The site on this target has only one tyrosine, a broad aromatic side chain with an aspartate beside it, in a surface otherwise made mostly of small residues and arginines. It belongs to a transmembrane protein from Ralstonia solanacearum, and the binder built against it is a minibinder of 73 residues. Everything said here about structure or success was computed; none of it was measured.

Target sequence: MARIQDSLKRLWQAKAAALKWLGDTLIRWTPTVATLIGGIWVYQQFSLSGGTDWTLNPSIETEVLRYQGDLALVVVHVRVKNPLNKVVDIHPANGKFDVRIKKTPTDQASATVIDPDDDGELIAHASLLPEDGYEFLPNADFDNVTSVVLPTGILVSITADIQYHDDYVSVSRIVRVKPEDEKDAAPPGSSRRSARATAHAK
Starting binder sequence: EKLLITYRRAPSAKSLMVEFILVLIDEDGDVEAYTYERRFPNPDAPYDREEVLREAIQSLPPDARERVLRAMQ

This is the structural model for those sequences.
């Protein structure tokens, strides 16, 4: 009995010493390991979110005002949100901020697939990028406005493209050029209804 | 009710964006537009356009989906 208890006590003491040594070793190296993990994390954050990659969330809102005769003033609001904590500083040497408006044919058979780059007639093109550039600050939401006079009754595709370095973001909207004060208009959502769904790559 | 479908490819150095806009045009000329985009991880990624269009249709609210499917018949 006494020898067995002494052996068990020595085994427990050896395990306790190993655990203490392990604990002391982890404590001694915790600042170093935390620094390395933190450095790797910052490097990955910089590489993944800030160093070479960016995004912007553009959206298009339109206002169609009566202008003159059968013409309307189409006011295009390109709202741009920067959802990241990195500044996106676009200037002519490294990017573009363009709005294109194409007339969309409507005399096609139903369910016809149209490529607006091939089948659309370009009727307006504007740059919203100042010569000195545009700085999209983190978490800010900017409204960039352009306007164009278009015939009423046409269907148009409005595309906003923001290019920065070797990548870009784009948003499109289909709008009927119909002045908003025209008659007791349909509920405000019906001609402006646009839903965007994004799927991840498989 | 008439359906217009626009299709656009937007390749970059890092990715390919494929966009469909499904436009329902009623008898009065009023429109409802639904945008769907699919992003692939390289600019030359192979894809099936009809598969992406099917995904776009499936992403619609139920009432819009029925109207689109009816217009495609």
């Amino acid at each position: 009995m006494a020898r067995i208890q002494d052996s068990l006590k020595r085994l427990w003491q050896a395990k306790a010493a190993a655990l203490k040594w392990l604990g002391d070793t982890l404590i001694r190296w915790t600042p170093t390991v935390a620094t390395l993990i933190g450095g790797i994390w910052v490097y990955q954050q910089f590489s993944l979110s800030g160093g070479t990659d960016w995004t912007l969330n553009p959206s298009i809102e339109t206002e169609v005002l009566r202008y003159q005769g059968d013409l309307a003033l189409v006011v295009v609001h390109v709202r741009v949100k920067n959802p990241l904590n990195k500044v996106v500083d676009i200037h002519p040497a490294n990017g573009k901020f363009d709005v294109r408006i194409k007339k969309t044919p409507t005399d096609q058979a139903s369910a016809t697939v149209i490529d607006p780059d091939d089948d659309g007639e370009l009727i307006a093109h504007a740059s919203l990028l100042p010569e000195d550039g545009y700085e999209f600050l983190p978490n800010a939401d900017f409204d960039n406005v352009t306007s164009v006079v278009l015939p009423t009754g046409i269907l148009v595709s409005i595309t906003a493209d923001i290019q920065y370095h070797d990548d870009y973001v784009s948003v499109s909207r289909i709008v009927r050029v119909k002045p908003e004060d025209e008659k007791d208009a349909a509920p405000p959502g019906s001609s402006r209804r646009s839903a965007r769904a994004t799927a991840h790559a498989k | 009710e008439k359906l217009l479908i626009t299709y656009r490819r937007a390749p970059s150095a890092k990715s390919l964006m494929v966009e469909f806009i499904l436009v329902l045009i009623d008898e009065d000329g009023d429109v409802e537009a639904y945008t769907y985009e699919r992003r692939f991880p390289n600019p030359d990624a192979p894809y099936d356009r009809e598969e992406v269009l099917r995904e776009a249709i499936q992403s619609l609210p139920p009432d819009a989906r029925e109207r689109v499917l009816r217009a495609m018949q």

That tyrosine is the target's Y168, next to D167. In the starting model, the binder's first strand ran beside target residues 110 to 114 and reached Y168 through A10. Its third strand paired with the target strand around R193 to A199, where the binder's E32 and E37 met the arginines R193 and R196. Each round below edited the template, meaning the best design so far.

The first round tried I5N/K14Q/E37Y. On the binder's first strand, I5 packed against the target's A111 and V113 and shared backbone hydrogen bonds with T112 and I114. K14, in a loop, came near T52, D166 and D167 without settling. E37, on the third strand, formed a salt bridge with R196 and packed on T198. The combination was disfavored by the calculation, so the template stayed as it was. N5 kept V113 and the I114 pairing but lost A111 and T112, while Y37 gave up the salt bridge for a hydrogen bond to the backbone of S172. Swapping a greasy side chain for a polar one and removing a charge pair may both have cost something, but the round cannot divide the blame.

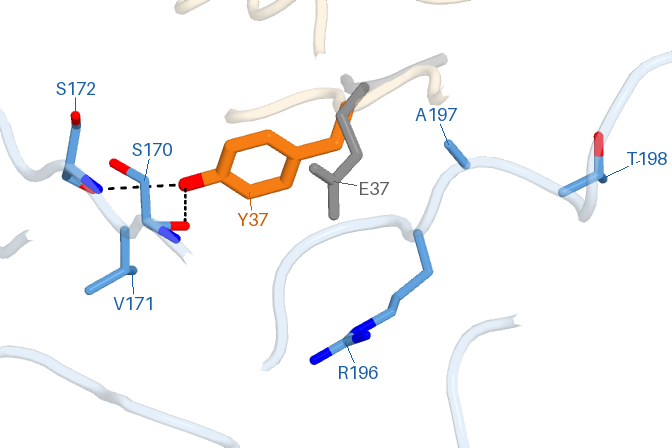
E37Y near the target's S172, R196 and T198, with the old side chain in gray, the new one in orange and the target's residues in blue. Dashes in these pictures mark polar contacts in a single prediction; the text counts only contacts that most of the models share.

Next came Y7H/R38A. Y7 met the target only through backbone pairing with I114, and R38, on the third strand, had no lasting contact. Predicted binding was improved, and both edits entered the template. H7 kept the same pairing and A38 still touched nothing steadily. Elsewhere, P11 gained a backbone hydrogen bond to Y168 and V31 packed on R176. The contacts at the edited positions do not explain the gain.

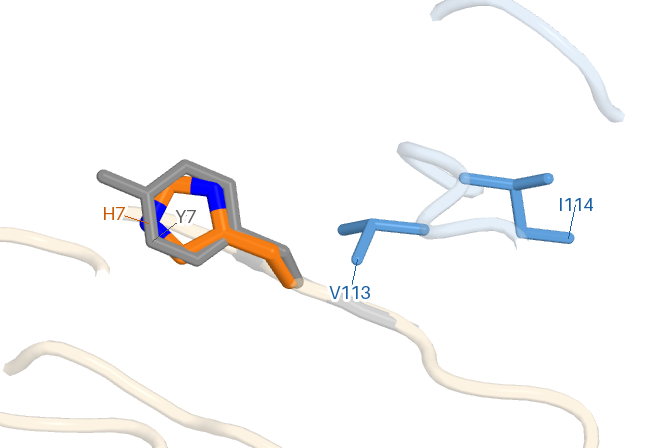
Y7H beside the target's V113 and I114, with the old binder laid onto the new pose.

E37V/R39W followed. E37 held its salt bridge with R196, while its third-strand neighbor R39 had no steady partner. The calculation called the pair neutral, and the template was kept. Neither V37 nor W39 found a lasting contact, and the binder shifted on the target. Losing a charge pair would be expected to hurt, so the contacts leave this result unexplained.

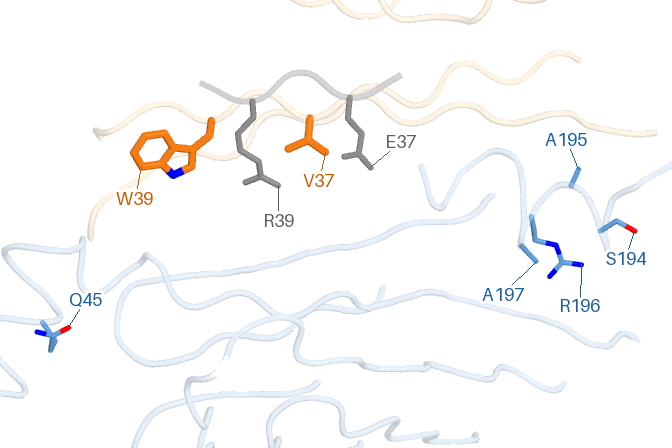
E37V and R39W near the target's S194, A195, R196 and A197.

The round after that combined K2Y/K14H/P41N. K2, near the start of the first strand, hydrogen-bonded to the backbone of T106 and Q108 and packed on S110. K14 now had a salt bridge with the target's D53, and P41, in a loop, touched nothing steadily. The new design scored above the template and replaced it. Y2 kept a hydrogen bond to the Q108 backbone and packed on both A109 and S110, while H14 only grazed D167 and N41 came close to A201 and K202. L4 also gained packing on T104, though I5 lost its pairing with T112. Tyrosine's broad ring probably suits this patch of small residues, but the three edits were never tested apart.

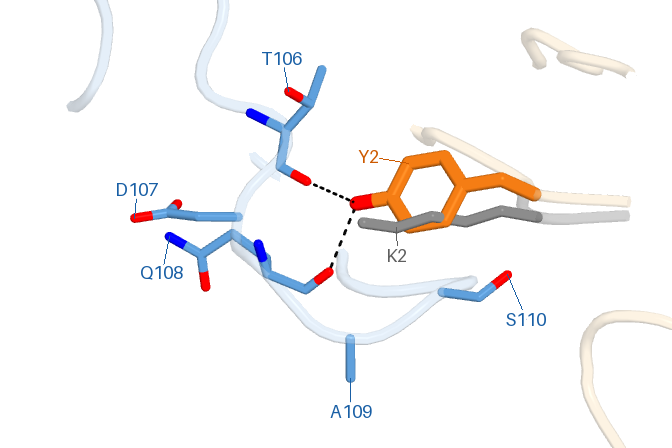
K2Y against the target's T106, Q108, A109 and S110.

H7Y/A33W was then tried. H7 paired with I114 and hydrogen-bonded to D115; A33, in the middle of the third strand, paired through its backbone with R193 and A195. This design was predicted to bind far more weakly, and it was dropped. Y7 kept I114 but lost D115. W33 packed across R173, I174, R192, R193 and S194, yet the pairing at that position disappeared. A likely reason is that so large a side chain does not fit where a small alanine allowed the strands to sit together.

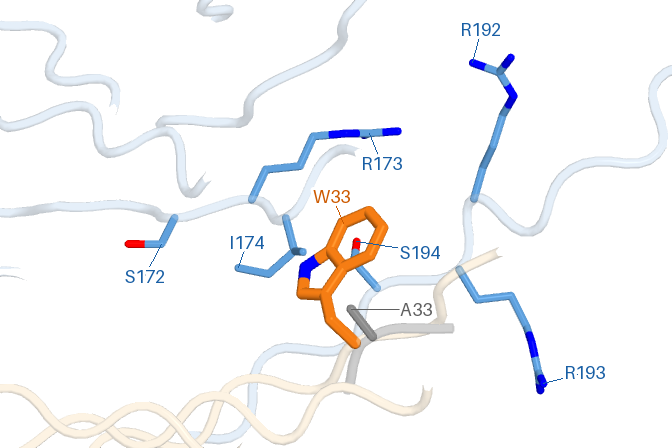
A33W among the target's R173, I174, R192, R193 and S194.

Another round changed H7K/A13H/I21Y. H7 had the contacts just described, A13 in the loop packed on D167 and took a backbone hydrogen bond to it, and I21 on the second strand packed on I174. Again the drop was large: the calculation strongly disfavored the trio, and the template did not change. K7 lost D115, and H13 moved to D166. Y21 actually gained, packing on S172, R173 and I174 and hydrogen-bonding to the S172 backbone, but E37 lost its packing on R196 and T198. Extra contact at one position evidently did not make up for the rest, and no single edit can be singled out.

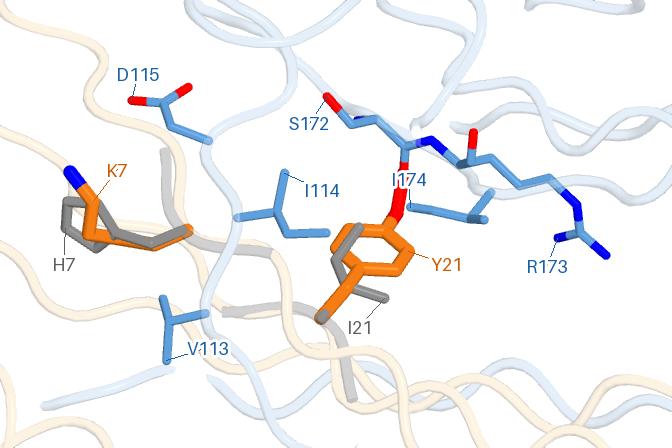
I21Y and H7K near the target's I114, D115, S172, R173 and I174.

In V31I/R39W, both edits lay on the third strand. V31 packed on R176, and R39 paired through its backbone with A199 and A201. Predicted binding was unchanged, so the template remained. I31 spread over L155, I174, V175 and R176, while W39 paired with A199 and K202 and packed on H200. The added greasy contact brought no visible benefit.

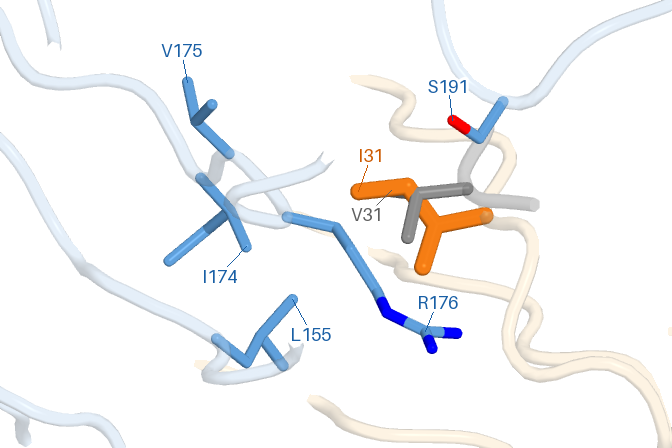
V31I near the target's L155, I174, V175 and R176.

V31I returned in V31I/E37V. V31 still packed on R176. E37 had its salt bridge with R196, packing on R196 and T198, and backbone pairing with A197 and A199. The outcome was once more level with the template, which was retained. I31 made the same wider contacts as before, but V37 held nothing steadily. The isoleucine's extra packing may have offset the lost salt bridge, though the round does not isolate either effect.

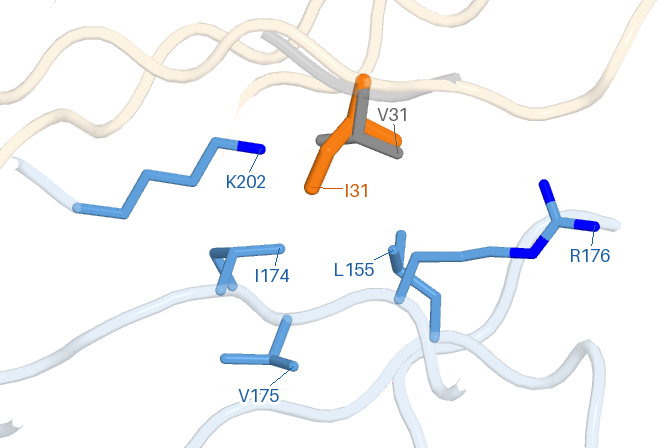
V31I by the target's L155, I174, V175 and R176, with the old binder laid onto the new pose.

R39E/S59F came next. R39 paired with A199 and A201, and S59, on the first helix, came near A197. The design scored below the template and was set aside. Neither E39 nor F59 kept a steady contact, and nearby A33 lost its pairing with R193 and A195. The loss of so much strand pairing probably accounts for the result, though either edit could have caused it.

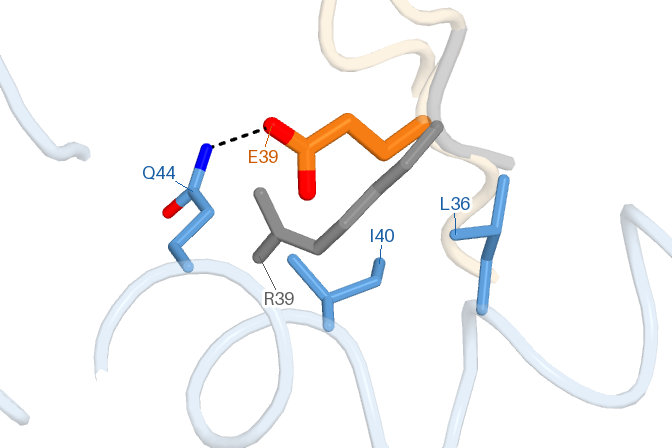
R39E with the target's L36, I40 and Q44 drawn and the old binder laid onto the new pose.

The following round made A10V/A38K. A10 packed on Y168 from the end of the first strand, and A38 was only close to A199. The pair was favored by the calculation and became the new template. V10 covered S170 as well as Y168, K38 packed on A199 and A201, and F40 gained packing on A201. Valine's larger greasy side chain plausibly suits the face of the tyrosine, although K38 may have contributed too.

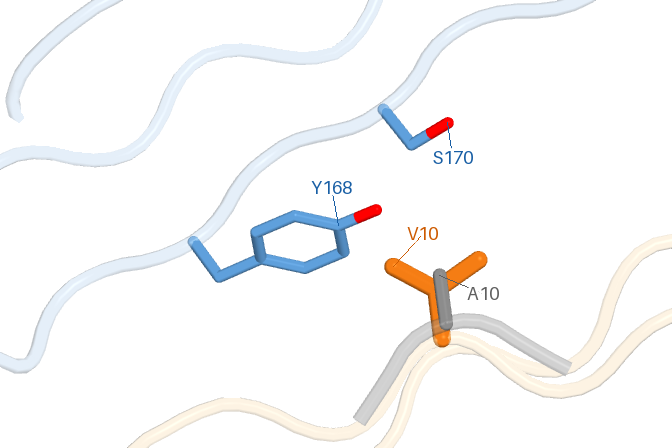
A10V against the target's Y168 and S170.

For E32N/A71I, the residues at stake were E32, which packed on R193 and formed a salt bridge with it, and A71, on the second helix, which lightly approached S110 and A111. The edited design was predicted to bind more weakly and was not adopted. N32 only skimmed S191 and R193, I71 gained nothing firm, and Y2 lost its hydrogen bond to the T106 backbone. Asparagine carries no charge to pair with the arginine, which is a reasonable explanation for at least part of the loss.

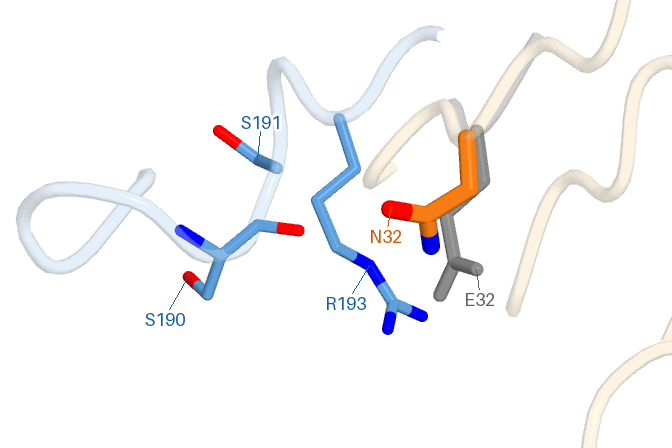
E32N near the target's S191 and R193.

R39I/M72F tested two greasy replacements. R39 paired with A199 and A201 and packed on H200; M72, on the second helix, packed on A111. The prediction was neutral, and the template stood. I39 kept the pairing and H200 and added T198, while F72 still packed on A111. With the old contacts largely preserved, a level result is unsurprising.

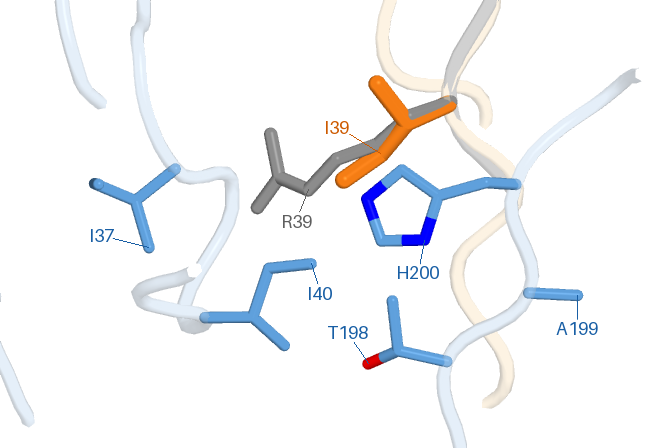
R39I near the target's T198, A199 and H200, with the old binder laid onto the new pose.

H7K was tried again in H7K/E19I. H7 paired with I114, and E19, on the second strand, hovered near S172 and R196. The change was predicted to be strongly deleterious and was rejected. K7 kept the pairing and I19 merely neared S170. R8 gained salt bridges with D117 and D161, but Y2 lost its hydrogen bonds at T106 and Q108, and T6 lost its packing on I174. Removing E19's negative charge near R196 may have hurt, but the contacts do not settle it.

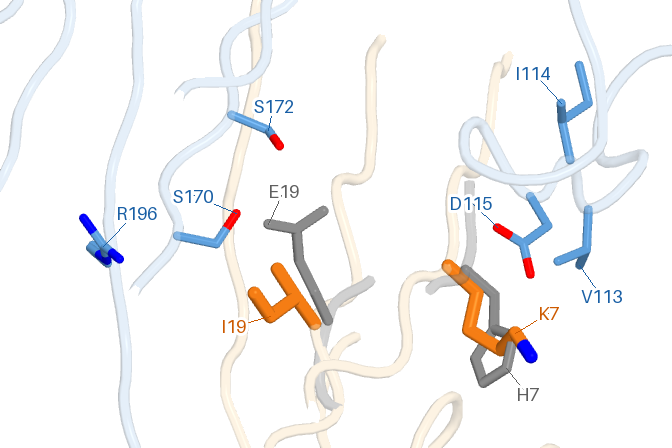
H7K and E19I near the target's I114, D115, S170, S172 and R196.

I5Q/Y34R revisited the first strand. I5 packed on A111 and V113 and paired with I114, while Y34, on the third strand, packed on A195. The calculation disfavored this design, leaving the template in place. Q5 hydrogen-bonded to the A111 backbone, kept V113 and paired with T112 and I114; R34 still packed on A195. Y2 again lost its hydrogen bonds at T106 and Q108. As with I5N, a polar side chain here may be a poor match for the greasy surface, even when it finds a hydrogen bond.

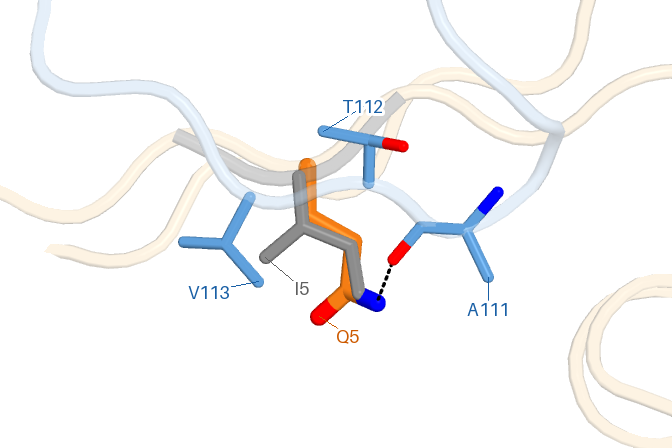
I5Q beside the target's A111, T112 and V113.

L3F/R8Q/V31D altered three positions. L3 packed on A111 and made backbone hydrogen bonds to S110 and A111. R8 hydrogen-bonded to S170 and S172 and packed on P116, despite sitting near the like-charged R100, and V31 packed on R176. The design fell far below the template in predicted binding and was discarded. F3 kept all of L3's contacts. Q8 held S172 and P116 and added D117, but lost S170; D31 had only loose contacts. Y2's hydrogen bonds and T6's packing on I174 were lost as well. Replacing greasy V31 with a charged residue may have contributed, but the edits cannot be separated.

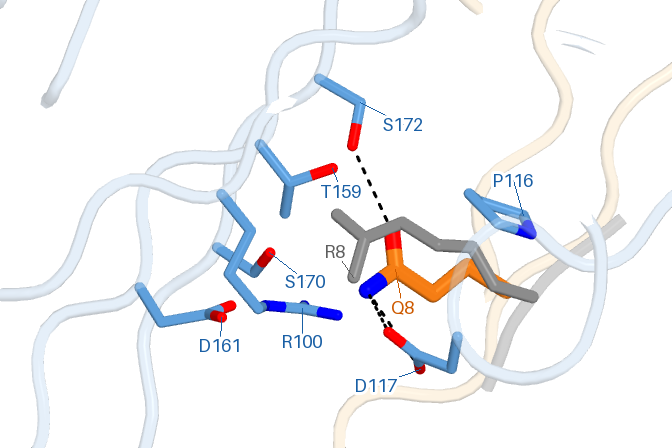
R8Q near the target's R100, P116, D117, S170 and S172.

The best design was therefore the template from the A10V/A38K round, which also carried Y7H, K2Y, K14H and P41N. It was predicted to bind far more tightly than the start.

Best binder sequence: EYLLITHRRVPSAHSLMVEFILVLIDEDGDVEAYTYEKRFNNPDAPYDREEVLREAIQSLPPDARERVLRAMQ

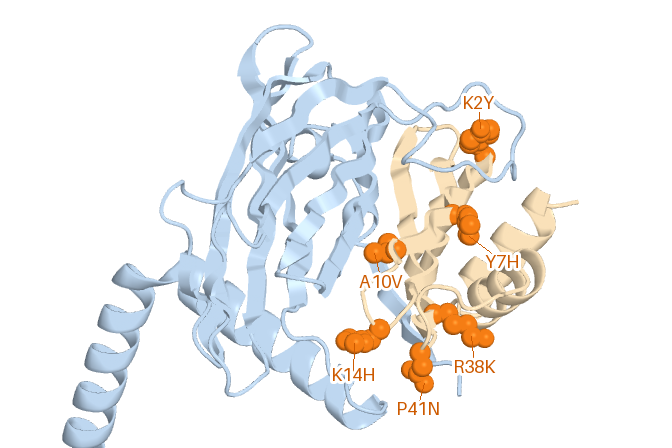
The whole final complex, with the target in pale blue, the binder in pale orange and the side chains that differ from the start as orange spheres.

Taken together, the predictions favor a binder that lines its two outer strands along the target's edges. On the first strand, they favor a greasy residue at position 5 over A111 and V113, since both polar replacements sat in losing rounds. They also favor a tyrosine at 2 near T106 to S110 and a valine at 10 against Y168. Histidine at 7 looks preferable to lysine, which appeared in two heavy losses, though always with other edits. On the third strand, an acid at 32 suits R193, while the acid at 37 looks less essential: valine there twice came out level. Position 31 accepts valine or isoleucine, and an aspartate there is best avoided. Position 33 seems to need a small residue that preserves strand pairing. Position 39 tolerated tryptophan and isoleucine, but glutamate appeared in a losing round. More contact was not always better, so a new side chain should be judged also by whether it leaves the neighboring pairing intact.